Biochemist: The target is Major surface protein 3 from Burkholderiaceae, possibly just one domain of it.

Its sequence is: MTPDSRKPTEPDAGQPSPDVEHLSDALDHISSAVETNSIASGAAKGLVYSIIETLGTLVGDPDLPEHARSGYEGLLETAREIRARIEGGPH

The starting minibinder, 93 residues long, is: PSAAERRRAAERKELESLAAEYLLAVAAAEVPKGNLERALEELFRLGREGELSLESLERLFDKYAPGMPERKERFMEKAREAMAFVERELARQ

Co-folded model of the target and the binder:
């Protein structure tokens, strides 16, 4: 018997994995905490800087699957944008 | 509990959630890829349920990345920084 159930063909490719979604939500949450003054700006910089360094290491790992790499690269760009906002201030 | 006590408990949970979310990124770099999804799910749960502690984080890392002392040292250093962040921000708030 075939325990392998085939999913229907999906027109949507590249949906983020649960790991990427958790990290995306984490970044949004940190950004919101900064905007509402829930954490000090210096602490926010430290958190975001550490996340950027860690994601850079992850994305540079040759064992990372290609489709996961795209998700983590997107997260890395988002973290860099948040850092830029914290450092440059809002308009 | 009083309104003030509920506010402080909610504030601690919020800060622990932020600390856990930071540690998700650290775990993504340090935990073996075959265990990563489970490790991240458990770490996220610890932060949401107010179970984030150095003891629970150490148990989590040992569970999902056994036999990796250099990775464990890096993760635990970040974990100590994350818990210190929670305490510092609570004192500030």

What is the site like?

Structural biologist: It is mostly helical, with a nonpolar patch including I30, L47 and I51, and polar residues such as D19, H22 and H29. All structures and outcomes here are computed, not measured.

Biochemist: Binder L40, in helix 2, rests against target D19. Can the L40Y mutant out-bind the start?

Structural biologist: No, a tie is predicted. Tyrosine also reaches target H22, and binder E89 meets target A43, without apparent benefit. L40 stays.

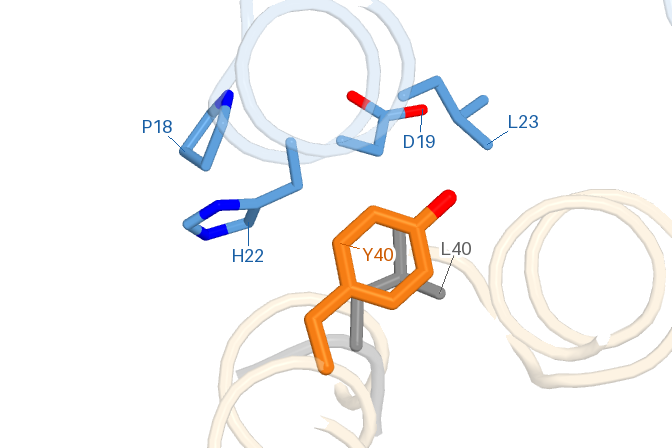
L40Y beside target D19 and H22, with the old side chain gray, the new one orange and target residues blue. Throughout, dashed lines are the polar contacts of just the one model drawn; the text goes by what most predictions agree on, which may be fewer bonds.

Biochemist: Binder L18, in helix 1, lies against target H29, I30 and A33. Say whether L18N raises binding.

Structural biologist: It doesn't; predicted binding falls, and no reliable pose emerges. A polar amide probably suits this largely nonpolar patch poorly.

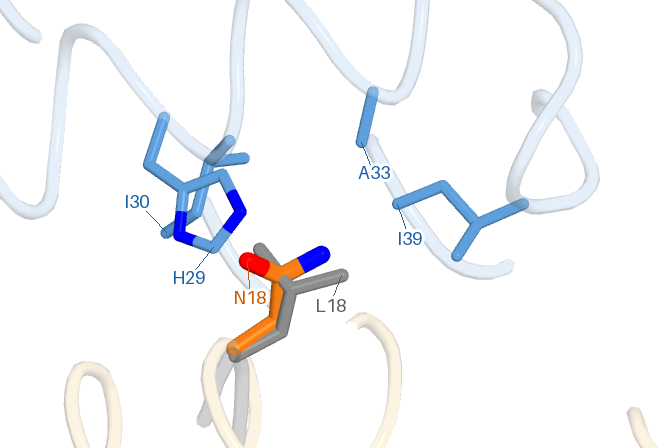
L18N laid onto the earlier design's pose, near target H29, I30 and A33.

Biochemist: Binder E21, in helix 1, touches target A26 and hydrogen-bonds to H29. Would E21V outcompete the start?

Structural biologist: No, it is expected to lose. Its placement is uncertain, but valine's side chain cannot hydrogen-bond to the histidine, which may explain the loss.

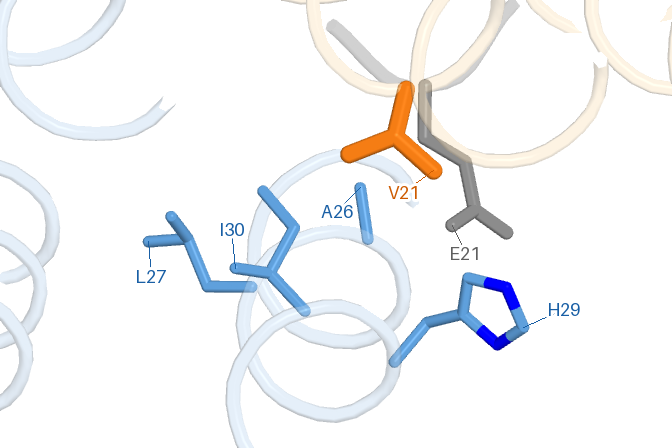
E21V with target A26, H29 and I30.

Biochemist: The binder's terminal Q93 has no lasting target contact. Can Q93S out-bind the start?

Structural biologist: No, they tie in the prediction. Serine makes no lasting contact either, and despite small shifts elsewhere, Q93 stays.

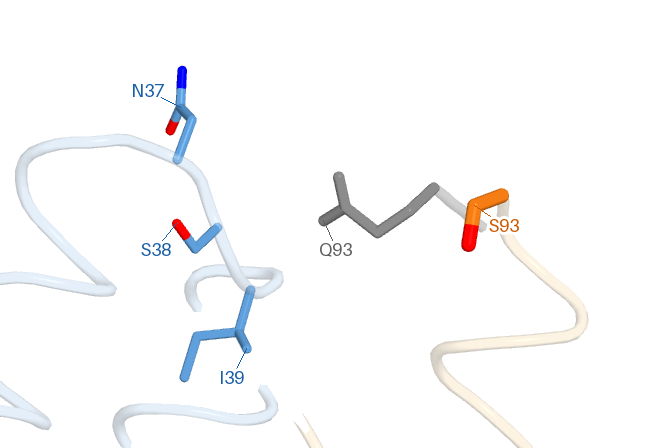
Q93S with target N37, S38 and I39.

Biochemist: Back to binder E21, beside target A26 and H29. Does E21D raise binding?

Structural biologist: It does in the prediction, making this the best design so far. Aspartate keeps the hydrogen bond and also touches target I30. The shorter side chain may fit more closely in this particular design.

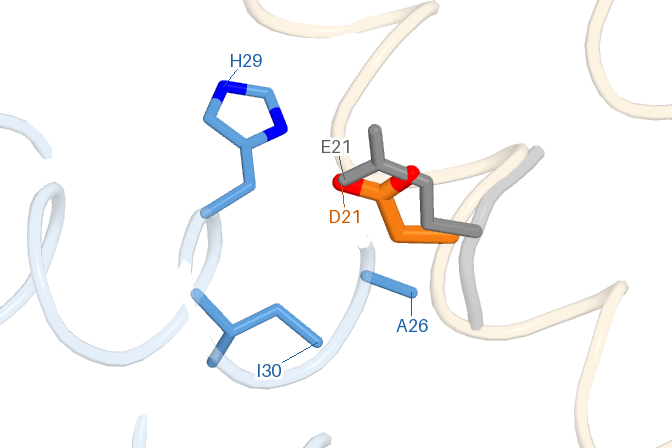
E21D with target A26, H29 and I30.

Biochemist: Binder E11, in helix 1, has no consistent target partner. Would adding E11R outcompete that design?

Structural biologist: Plausibly not; the models look evenly matched. Arginine hydrogen-bonds to target S38, including its backbone, but binder E14 loses its bond to target H29. These may cancel, and E11 stays.

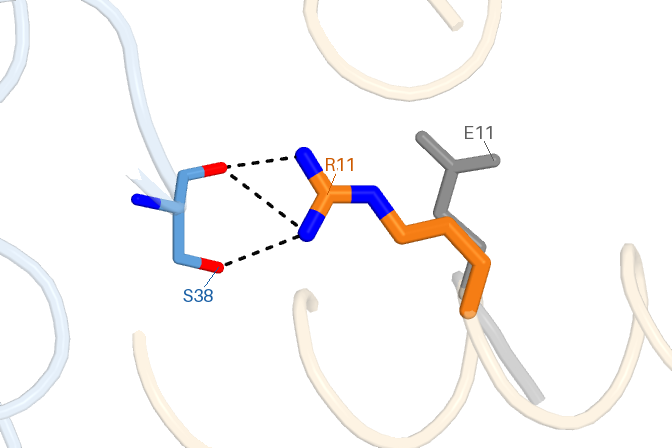
E11R with target S38.

Biochemist: Binder A25, in helix 1, touches target I51 and T54. Can A25I out-bind the best design so far?

Structural biologist: Yes, by a large predicted margin, and it is carried forward. Isoleucine sits against target I51 and L55, probably filling hydrophobic space that alanine leaves empty. Binder Y22 also gains contact with target I51 and a hydrogen bond to S50, while binder A28 meets target L23.

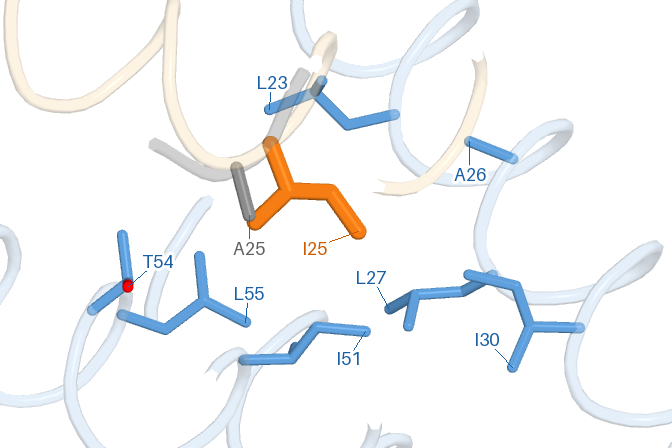
A25I with target L23, I51, T54 and L55.

Biochemist: Binder D21 bonds to target H29, while its neighbour Y22 touches target L47 and I51 and bonds to S50. Say whether D21N/Y22L raises binding.

Structural biologist: It doesn't; modelled binding drops. Asparagine bonds to target H29 and the A26 backbone, while leucine keeps the packing but loses the S50 bond. Losing either that bond or the negative charge could be responsible.

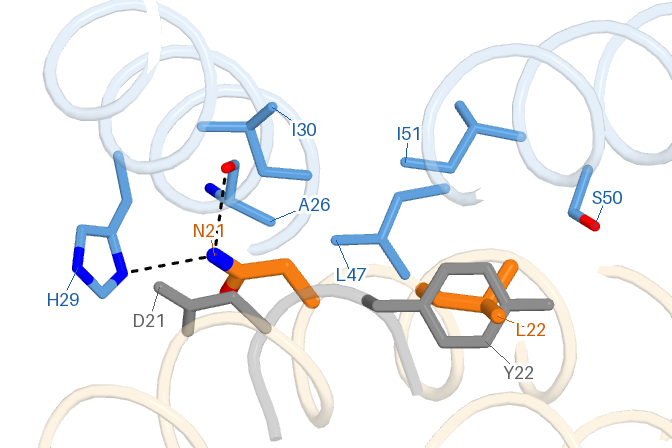
D21N/Y22L with target A26, H29, L47 and S50.

Biochemist: Binder D21 also nestles against target A26 and I30. Would D21M outcompete the best design so far?

Structural biologist: No, it is predicted to lose heavily. Methionine touches the same residues without bonding to target H29, and binder E14 and Y22 lose their hydrogen bonds too. Packing alone seems insufficient here.

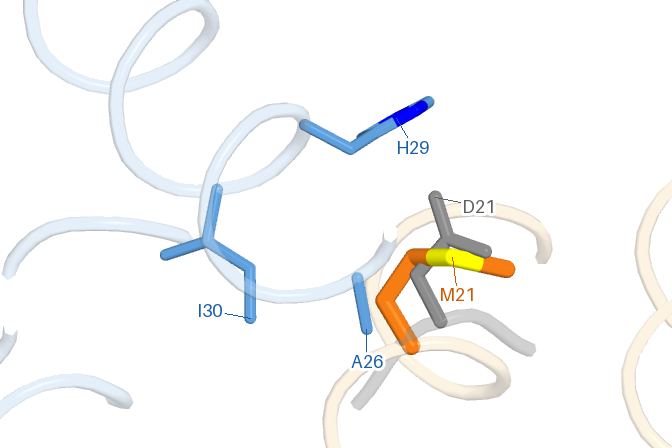
D21M with target A26, H29 and I30.

Biochemist: Returning to binder L18, against target H29, I30 and A33, can L18W bind more tightly?

Structural biologist: No, it falls far short in the prediction. Tryptophan reaches target S38 and I39 but leaves I30, and the hydrogen bonds from binder E14 and Y22 disappear. The ring is probably too bulky.

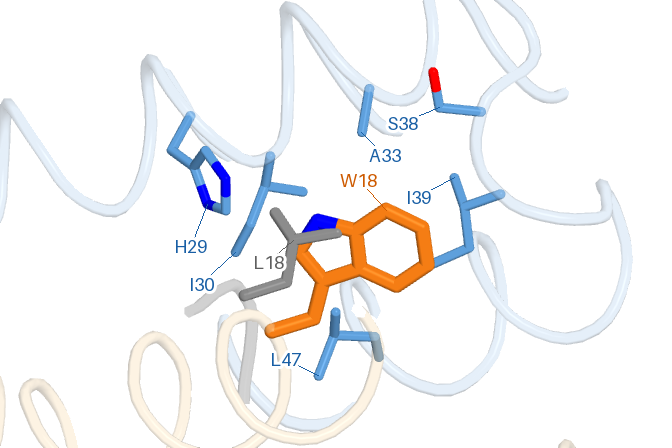
L18W with target H29, I30, S38 and I39.

Biochemist: At that same leucine, say whether L18S raises binding.

Structural biologist: It doesn't; computed binding falls sharply. Serine only grazes the patch, and binder Y22 and E89 lose hydrogen bonds. It seems too small and polar to replace leucine.

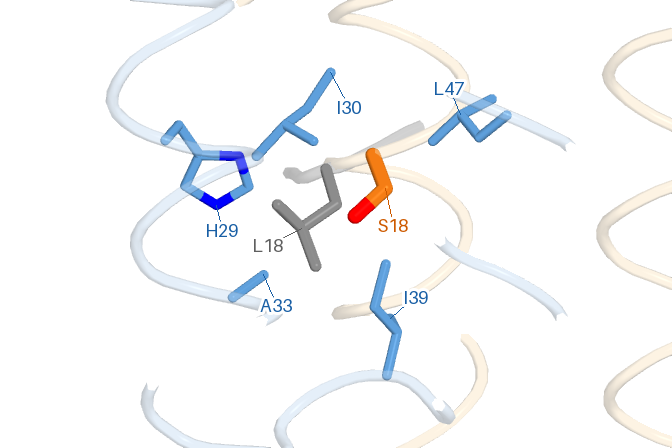
L18S with target H29, I30 and A33.

Biochemist: Binder L24, in helix 1, brushes target H22, L23 and A26, and binder E37, in helix 2, touches target P18. Would L24A/E37S outcompete the best design so far?

Structural biologist: Yes, it is expected to, and both substitutions are kept. Serine hydrogen-bonds to target D19, alanine skims target L23, and binder F44 gains target A26, though binder A28 loses L23. Removing a negative charge near D19 may help, but neither substitution can be credited alone.

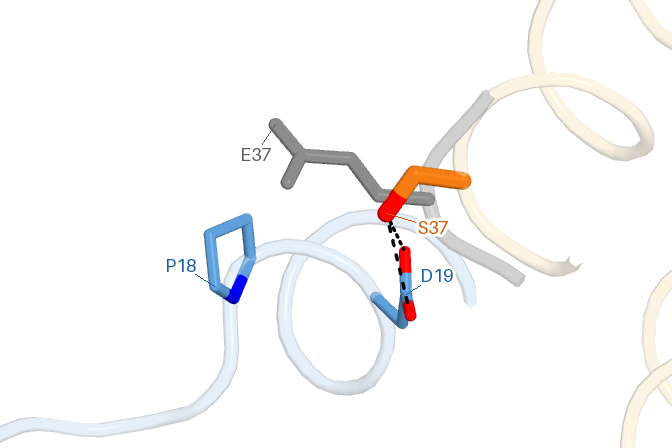
E37S with target P18 and D19.

Biochemist: Binder L36, in helix 2, contacts target D19, and binder R92, in helix 4, contacts target A40. Can L36Y/R92L out-bind this new design?

Structural biologist: No, it is predicted to fall short. Tyrosine keeps the D19 contact, but leucine hardly reaches A40, and binder L40 loses target L23. Either substitution might loosen the fit.

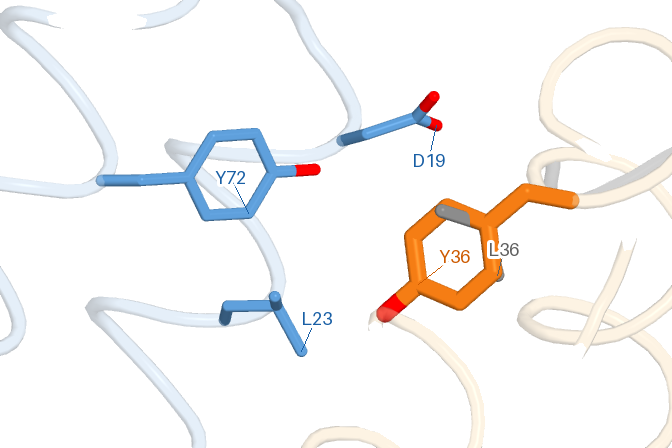
L36Y with target D19, L23 and Y72.

Biochemist: Binder F85, in helix 4, sits against target I39, A43 and L47. Does F85Y raise binding?

Structural biologist: It doesn't; predicted binding is much weaker. Tyrosine bonds to the target's A40 backbone but leaves L47, while binder E89 and R92 lose contacts with the target loop. Accommodating the hydroxyl probably disturbs this region.

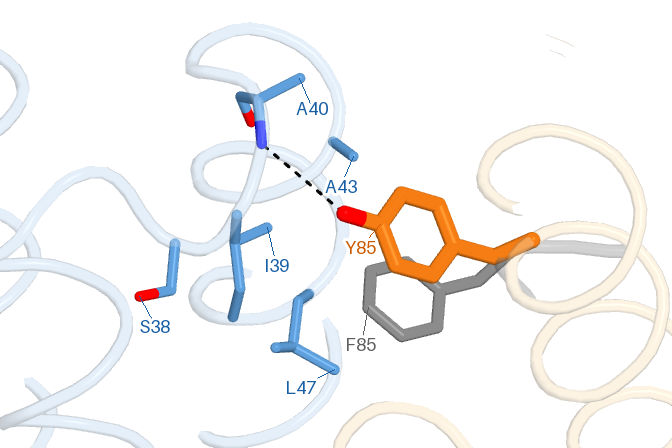
F85Y with target I39, A40, A43 and L47.

Biochemist: K33A/F85E replaces that phenylalanine along with binder K33, in helix 2, which grazes target L58 and L64. Would it outcompete the best design so far?

Structural biologist: No, it is expected to lose by a wide margin, and it has no dependable pose. A charge on the hydrophobic patch is a likely cause, although K33A may contribute.

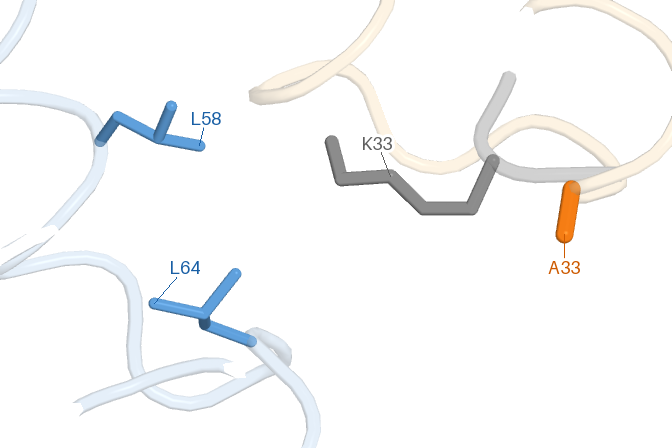
K33A laid onto the earlier design's pose, near target L58 and L64.

Biochemist: Binder D21 still contacts target A26, H29 and I30. Can the reversal, D21E, bind more tightly?

Structural biologist: No, the prediction is a tie, so D21 stays. Glutamate now makes the same contacts, including I30 and the H29 bond. Aspartate's earlier advantage apparently depends on the surrounding design.

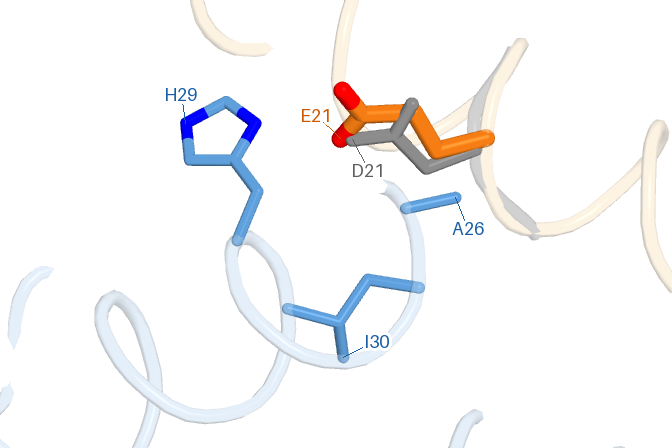
D21E with target A26, H29 and I30.

Biochemist: Binder R92 leans on target A40. Say whether R92M raises binding.

Structural biologist: It doesn't; modelled binding is flat, and R92 stays. Methionine keeps the contact, suggesting that reach matters more than charge here.

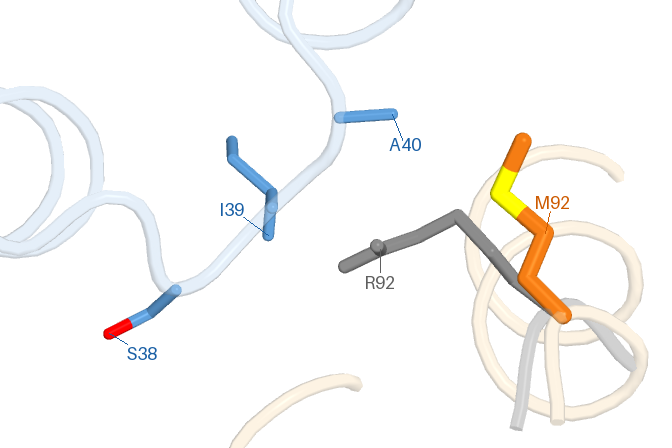
R92M with target S38, I39 and A40.

Biochemist: In helix 1, binder E14 bonds to target H29, and binder Y22 bonds to target S50 while touching L47 and I51. Would E14D/Y22F outcompete the best design so far?

Structural biologist: No, a large loss is predicted, with no trustworthy pose. Shortening the acid and removing the hydroxyl could cost both hydrogen bonds, but their effects cannot be separated.

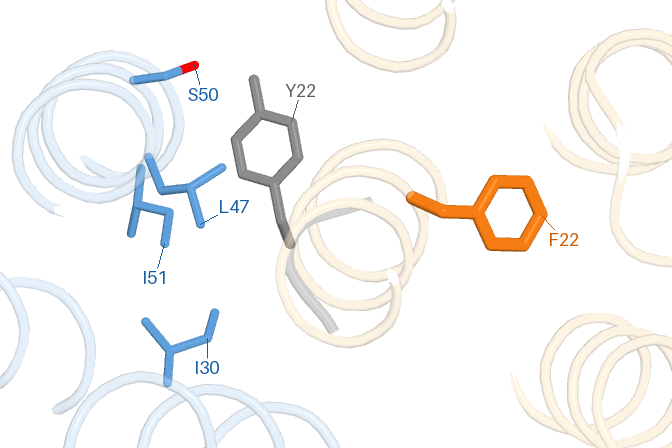
Y22F laid onto the earlier design's pose, near target L47, S50 and I51.

Biochemist: Which design is best overall?

Structural biologist: The one carrying E21D/L24A/A25I/E37S. It has a confidently modelled interface and is predicted to bind far better than the start.

Its sequence is: PSAAERRRAAERKELESLAADYLAIVAAAEVPKGNLSRALEELFRLGREGELSLESLERLFDKYAPGMPERKERFMEKAREAMAFVERELARQ

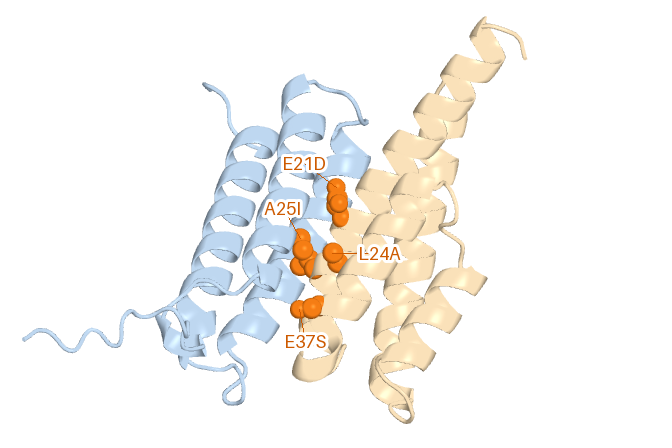
The whole final complex, with the target pale blue, the binder pale orange and side chains that differ from the start as orange spheres.

Biochemist: What does this target want from a binder?

Structural biologist: The predictions favor well-fitted hydrophobic side chains: binder L18 against target I30 and A33, binder I25 against target I51 and L55, and binder F85 against target I39, A43 and L47. Beside these, they favor aspartate or glutamate at binder position 21, bonding to target H29.

Hydrogen bonds from binder E14, Y22 and S37 to target H29, S50 and D19, respectively, also look useful, though that evidence comes from paired substitutions. Binder positions 11, 40 and 93 tolerate the changes tried, and position 92 accepts methionine.

The predictions argue against polar or oversized residues at binder position 18, nonpolar ones at 21, one as small as alanine at 25, and a hydroxyl or, probably, a charge at 85. A new contact seems to offer little when it displaces existing packing or hydrogen bonds.